Mutating a minibinder against a fungal yippee-like protein

The binder covered a patch of strands and loops, edged by helical residues, on a yippee-like protein from fungi. This surface mixes nonpolar side chains with histidines, charged groups and exposed backbone. The binder, a helical miniprotein of 79 residues, met it with its first and third helices and its C-terminal loop.

Target sequence: MGFTYRAYLDEEAKRCKIYACSKCNSHLSTFDYLISKDFHGVHGKAYLFENVVNIVVSHESEVREMTTGKHLIRYISCSGCDEELGWKYIKAYERDQKYKEGKFILEKCGLEQIVSVARDRILK

Starting binder: QHYLNKFKLYKKMFNKAMKNFQKFEKKAKKDKPKLYRQLMKNAKIMKKLLAKPKAKTLGKARRTYKRILRLLRKLVPWF

Predicted structure:
């Protein structure tokens, strides 16, 4: 494993559900960033997130015909273990799908959910 | 051992992908029979690799799993 930057999600003073890579436990996102659980990929259920961390976005884009229309995507992988996690929406060609642009899909089967305990806020 | 943990994860991911594919298998076989046959061939290889996990076959398991993913991306609807 090379020298990989890892970002930690904020756990200040509130209970927080964290989504981690099921393979290497890198933190990837939180429940607060979860937009929808109503997505689908090759492994089944997938989740749309506003933001994710500790990932690598592929330099190559791919146009895909999805059930909701044409999308330009880039595959994303875990920066800690290189496993494929899902994709980033770069462009949605249908007007009603534009809310996806810039957002991330993580497939459920690559995720483990962690519930963090509440703790006092740390001065930053 | 590191390689055994990696085989466990490949087994989990492969099984979930193939279970999900079952929902679309009839349509895939009818509409894209060449891709379907390639998927089944590689699935058979993957099952054999997962049944006898060895450090020396981990690379082949990774390559076979990635090939299966590429085929599934063409066969499974995304939404």
């Amino acid at each position: 494993m090379g020298f990989t930057y890892r970002a930690y999600l904020d756990e200040e003073a509130k209970r927080c559900k964290i989504y981690a890579c099921s393979k290497c436990n890198s933190h990837l996102s939180t429940f607060d960033y979860l937009i929808s659980k109503d997505f689908h990929g090759v492994h089944g259920k997938a989740y749309l997130f506003e933001n994710v961390v500790n990932i690598v976005v592929s330099h190559e884009s791919e146009v895909r015909e999805m059930t909701t229309g044409k999308h330009l995507i880039r595959y994303i992988s875990c920066s800690g273990c290189d496993e494929e996690l899902g994709w980033k929406y770069i462009k949605a060609y249908e007007r009603d799908q534009k809310y996806k642009e810039g957002k991330f899909i993580l497939e459920k089967c690559g995720l483990e959910q962690i519930v963090s305990v509440a703790r006092d806020r740390i001065l930053k | 051992q590191h390689y055994l943990n990696k085989f466990k994860l490949y087994k989990k991911m492969f099984n979930k992908a193939m279970k999900n594919f079952q929902k679309f298998e009839k349509k895939a076989k009818k509409d894209k029979p060449k891709l379907y046959r390639q998927l089944m061939k590689n699935a058979k290889i993957m099952k054999k690799l997962l049944a006898k996990p060895k450090a020396k076959t981990l690379g082949k398991a990774r390559r076979t799993y990635k090939r299966i993913l590429r085929l599934l991306r063409k066969l499974v609807p995304w939404f």

Every structure and outcome here was computed, and none was measured. Each variant carried one mutation and was compared with the best design so far, initially the starting binder.

1. L72Y, in the binder's third helix, made predicted affinity far lower. The leucine had rested against V42 in a target loop, and with tyrosine the binder could not be placed reliably. A likely reading is that the space beside this valine could not hold a large aromatic ring.

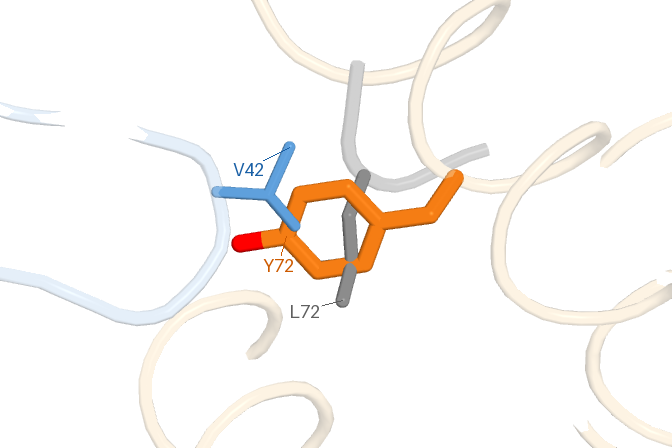
L72Y beside target V42, with the old side chain in gray, the new one in orange and the target in blue. Dashes in these pictures mark polar contacts in a single prediction; a bond that most other predictions lack is treated as absent in the text.

2. F79M, at the binder's C terminus, left predicted affinity about the same. Phenylalanine had lain against target H40 and T67. Methionine touched target F39 instead, while its backbone kept a hydrogen bond to H40 and added one to Y89. Binder R62 gained a salt bridge to target D82, but binder N20, F24 and P77 lost their contacts with target H40. The gains and losses may have cancelled, and the mutation was not kept.

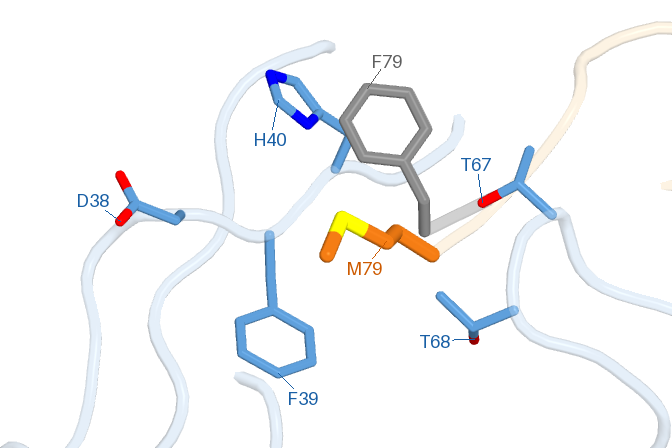
F79M with target D38, F39, H40, T67 and T68.

3. With A17Q, in the first helix, the modelled interface deteriorated. Alanine's methyl group had sat against target H43, and the variant gave no dependable pose. Alanine lets a helix approach its partner closely, so the longer, polar glutamine probably lacked room.

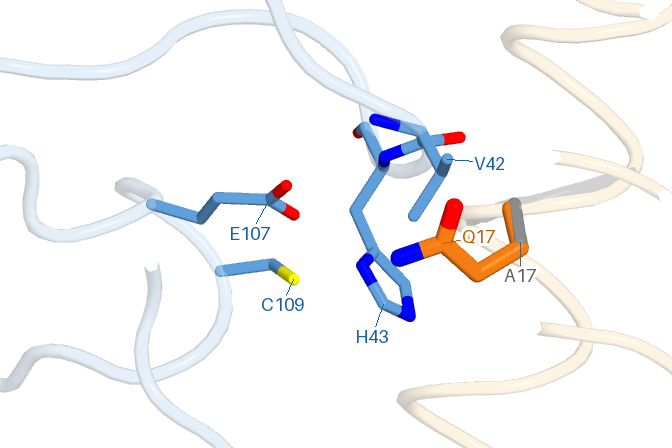
A17Q laid onto the earlier design's pose, with target V42, H43, E107 and C109.

4. L72V lowered predicted affinity. The binder's position became uncertain, so the fate of the contact with target V42 could not be read. Valine is shorter than leucine and less suited to a helix. Together with the tyrosine result, this suggested that the site favored leucine's particular size and shape.

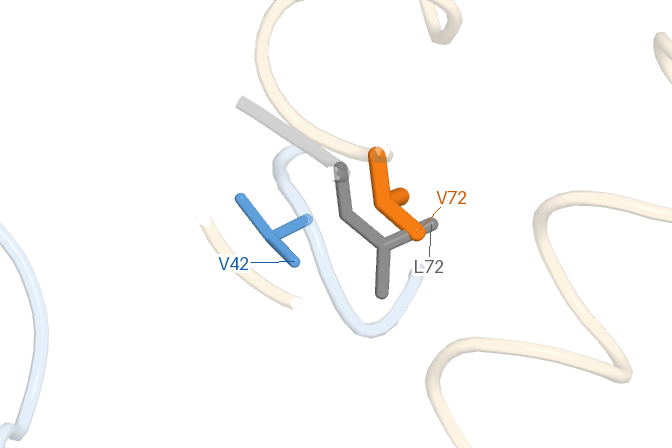
L72V next to target V42.

5. The modelled interface deteriorated with R73V, in the third helix. Arginine had lain against target V42 and Y75, formed a salt bridge with E84 and hydrogen-bonded through its backbone to R64. No trustworthy arrangement emerged for valine, which has neither the charge nor the reach to pair with a glutamate.

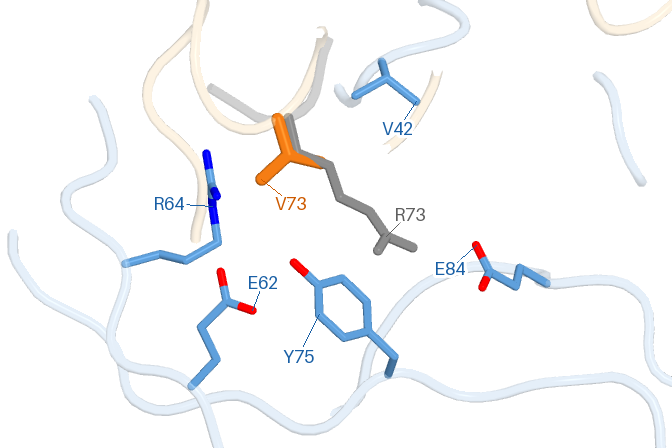
R73V superimposed on the earlier design's pose, with target V42, E62, R64, Y75 and E84.

6. K16R, in the first helix, made little difference to predicted affinity. Lysine had leaned on target C109, and arginine kept that contact while also reaching H43. A salt bridge appeared between binder K66 and target E84 as well. The two long, basic side chains seemed interchangeable despite these additions, and lysine stayed.

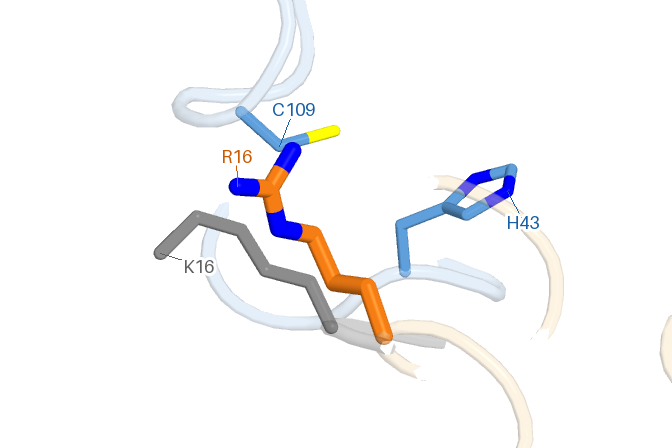
K16R with target H43 and C109.

7. After F79Y, the modelled interface was essentially unchanged. Tyrosine reproduced phenylalanine's packing against target H40 and T67 and its backbone hydrogen bond with H40. The added hydroxyl found no partner, which may explain the lack of benefit, and the variant was set aside.

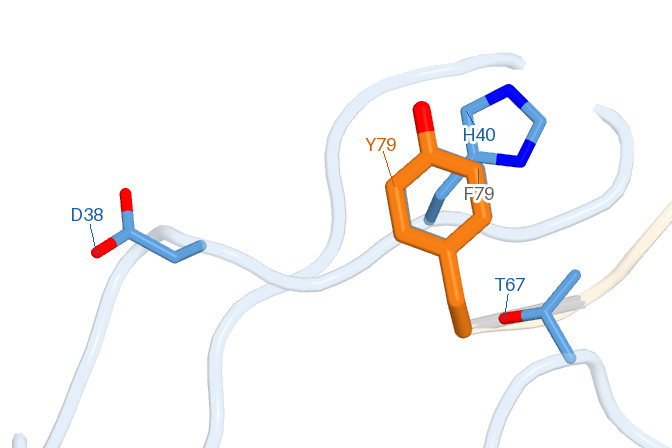
F79Y with target D38, H40 and T67.

8. Predicted affinity was lower for P77S, in the C-terminal loop. The proline's backbone had hydrogen-bonded to target H40, and the serine variant had no well-defined placement. Serine offers the same backbone carbonyl, so that bond alone did not explain the loss. Proline's rigid ring may have helped hold the loop in shape.

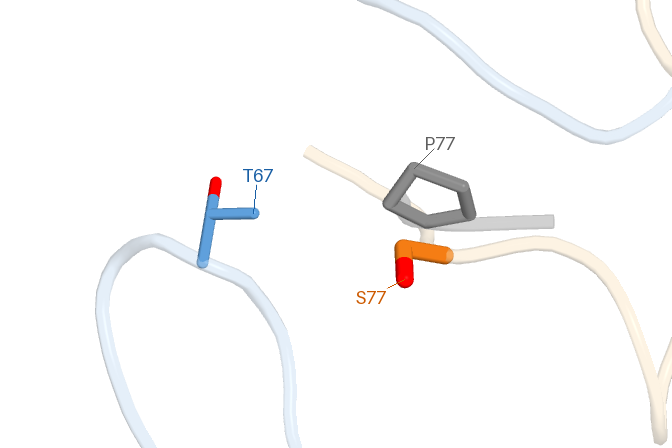
P77S near target T67.

9. R73N gave lower predicted affinity. The complex was too uncertain to show what replaced arginine's contacts. Asparagine is polar but short and neutral, so it probably could not both lie along target Y75 and reach E84. Polarity alone appeared insufficient here.

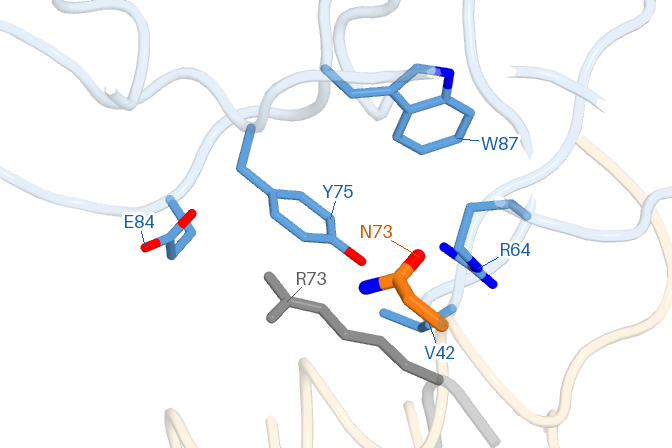
R73N with target V42, R64, Y75, E84 and W87.

10. N20Q, in the first helix, caused the modelled interface to deteriorate. Asparagine had hydrogen-bonded to target H40 and to the backbone of G41 and V42, while nestling against H43 and G44. Glutamine carries the same amide one carbon farther out, and it yielded no reliable pose. Hydrogen bonds depend on distance and angle, so the extra length plausibly spoiled the fit to this loop.

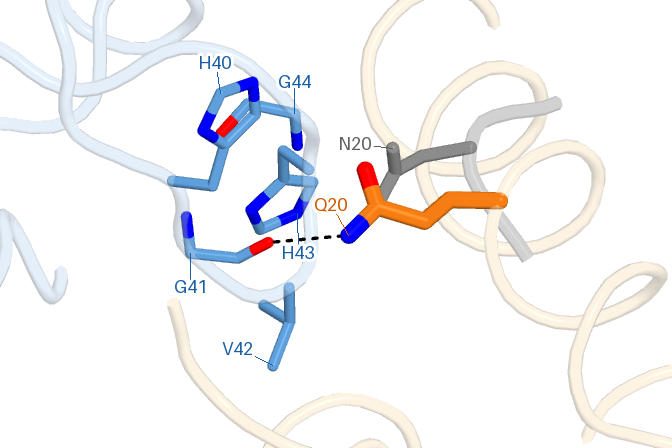
N20Q with target H40, G41, V42, H43 and G44.

11. With K16G, predicted affinity fell. Lysine's contact with target C109 gave way to an uncertain binding arrangement. Glycine has no side chain to pack and tends to destabilize helices. Either effect could explain why it fared poorly where arginine had been tolerated.

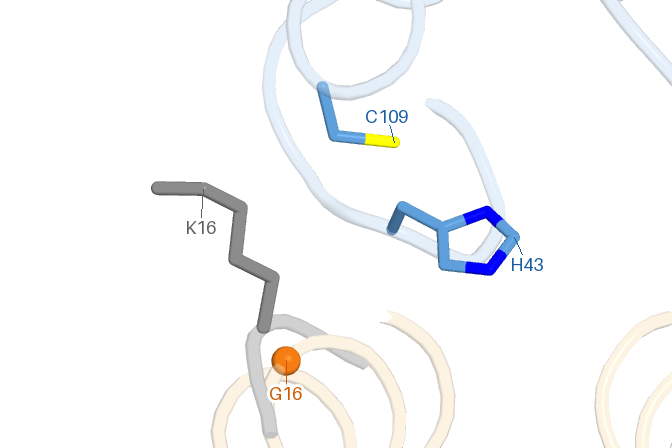
K16G with target H43 and C109.

12. L9M, in the first helix, neither raised nor lowered predicted affinity appreciably. Methionine touched target K23 just as leucine had. One medium-sized nonpolar side chain apparently did the same job as the other, and the mutation was not carried forward.

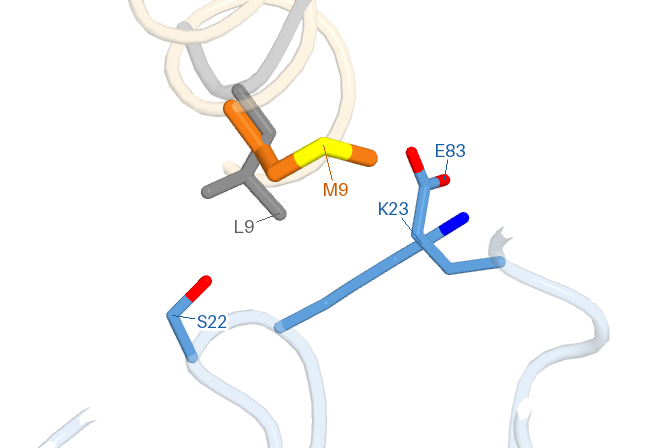
L9M with target S22, K23 and E83.

13. R73L lowered predicted affinity. Leucine suits a helix and might have imitated arginine's packing on target V42 and Y75, yet the binder could not be positioned with confidence. Valine, asparagine and leucine all lack arginine's length and positive charge, which pointed to its reach and its salt bridge with target E84 as the likely requirements.

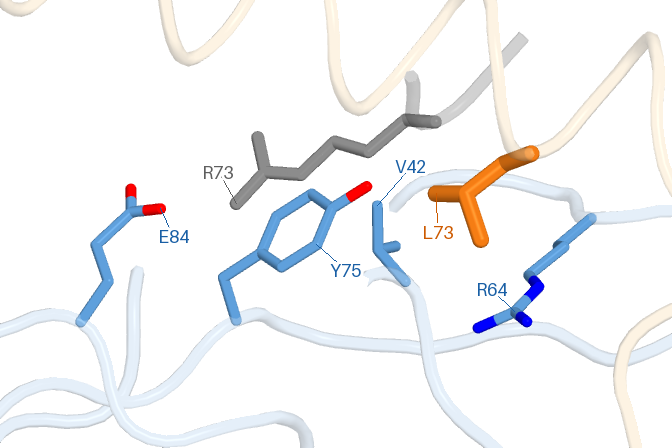
R73L with target V42, R64, Y75 and E84.

14. The modelled interface held roughly steady with M13L, in the first helix. Methionine had spanned target H43 and C109, whereas leucine touched only H43. Binder L69 picked up a contact with target V42, perhaps compensating. The starting binder remained the best design so far.

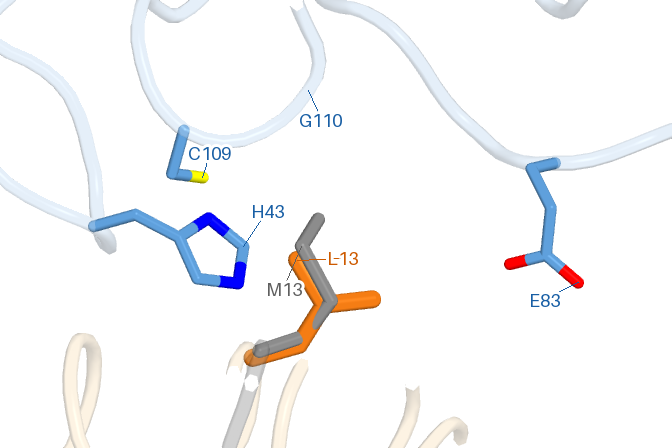
M13L with target H43, E83, C109 and G110.

15. With W78M, in the C-terminal loop, predicted affinity was higher. Tryptophan had covered target V42, R64, M66, I73, Y75 and W87, with hydrogen bonds from its backbone to T67. Methionine kept only the packing on target R64, M66 and W87. Elsewhere, binder K66 formed a salt bridge with target E84, binder L69 met the same glutamate, and binder V76 reached target V42, while binder F24 and P77 lost hold of target H40. The residue's own contacts did not explain the gain, but a slimmer, flexible side chain may have let its neighbors settle better. This variant became the best design so far.

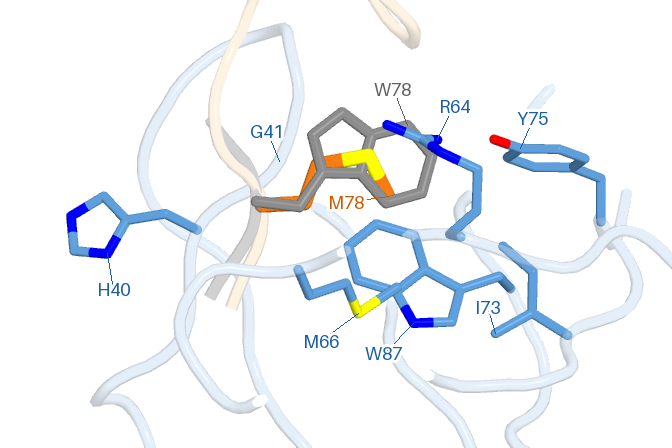
W78M with target H40, G41, R64, M66, I73, Y75 and W87.

16. Adding L9Y made predicted affinity far higher. Tyrosine preserved leucine's contact with target K23 and extended to E83. The neighboring binder Y10 gained a hydrogen bond to target K23 and packing against E83, and binder K12 gained a hydrogen bond to the backbone of target C109. A broad ring can lie across the carbon chains of lysine and glutamate, and this may have seated the helix in a way that leucine and methionine had not. L9Y was carried forward with W78M.

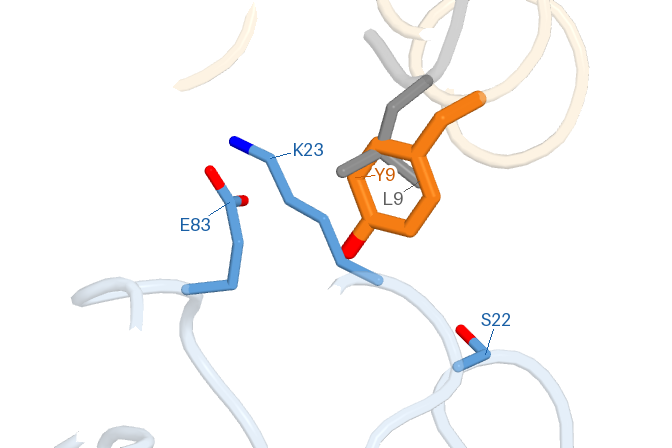
L9Y with target S22, K23 and E83.

17. The modelled interface improved with F79D. Aspartate retained the backbone hydrogen bond with target H40 and traded the aromatic ring for a polar network: a salt bridge to target K100 and hydrogen bonds to Y89 and to both the side chain and backbone of T68. It also touched target M66 and T68, and binder M78 gained a backbone hydrogen bond with target T67. A carboxylate probably suited this cluster of donors and positive charge better than phenylalanine, methionine or tyrosine, although the last two had been tried in the starting binder. F79D joined the best design so far.

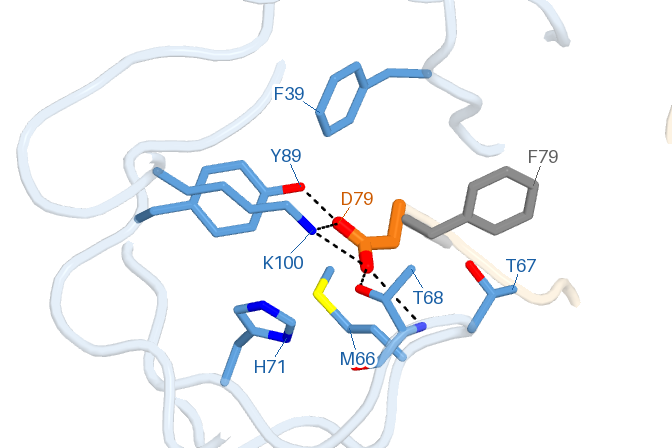
F79D with target F39, M66, T67, T68, H71, Y89 and K100.

18. R62L, in the third helix, left predicted affinity about level. Arginine had formed salt bridges with target D82 and E83 but also sat near the positive charge of K23, whereas leucine made no consistent contact. Binder Y9 gained a hydrogen bond to target E83, binder Y10 lost its packing there, and binder K12 and K66 lost hydrogen bonds to the target backbone. Relief from repulsion may have offset the lost attractions. Arginine was retained.

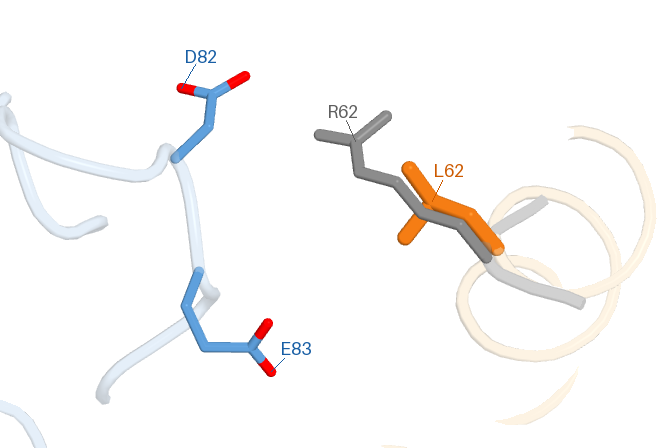
R62L with target D82 and E83.

19. Predicted affinity hardly moved with K12W, in the first helix. Both lysine and tryptophan hydrogen-bonded to the backbone of target C109, and the large ring added no packing. Keeping a donor there may have been enough, regardless of charge or bulk. The mutation was not adopted.

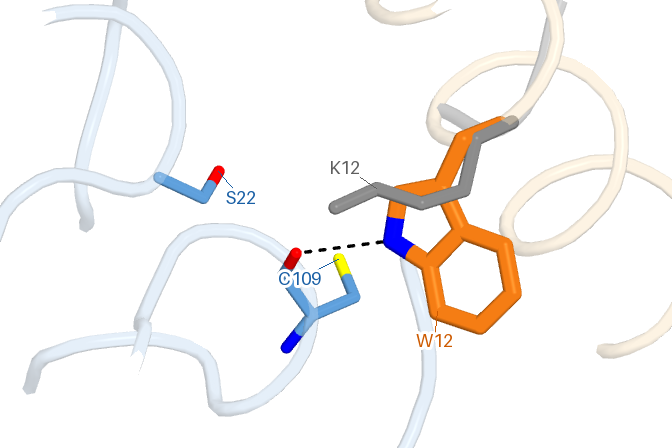
K12W with target S22 and C109.

The best design overall combined L9Y, W78M and F79D. Its predicted affinity was far higher than that of the starting binder, and its interface was modelled with confidence.

Final binder: QHYLNKFKYYKKMFNKAMKNFQKFEKKAKKDKPKLYRQLMKNAKIMKKLLAKPKAKTLGKARRTYKRILRLLRKLVPMD

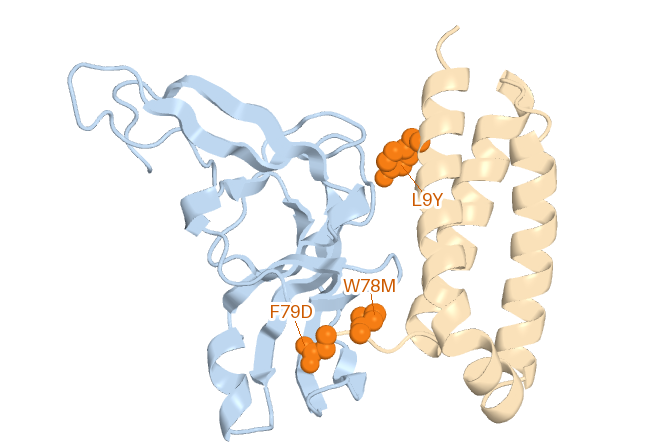
The whole final complex, with the target in pale blue, the binder in pale orange and the side chains that differ from the start as orange spheres.

The predictions favored a close fit around the target loop from G41 to G44. On the binder, that meant a small alanine at 17, an asparagine at 20 to bond with the loop's backbone, and a leucine at 72 against target V42. Arginine at 73 supplied both packing and a salt bridge to target E84, and proline was preferred to serine at 77. Binder Y65 hydrogen-bonded to target H43, but its importance went untested. Near target C109 there was more freedom, with lysine or tryptophan accepted at binder position 12, methionine or leucine at 13, and lysine or arginine at 16.

The predicted gains lay on either side of that central loop: a tyrosine at binder position 9 across target K23 and E83, a flexible methionine at 78 against target R64, M66 and W87, and an aspartate at 79 facing target T68, Y89 and K100. The models argued against lengthening binder residues 17 or 20, resizing 72, placing a shorter neutral side chain at 73, or putting glycine at 16.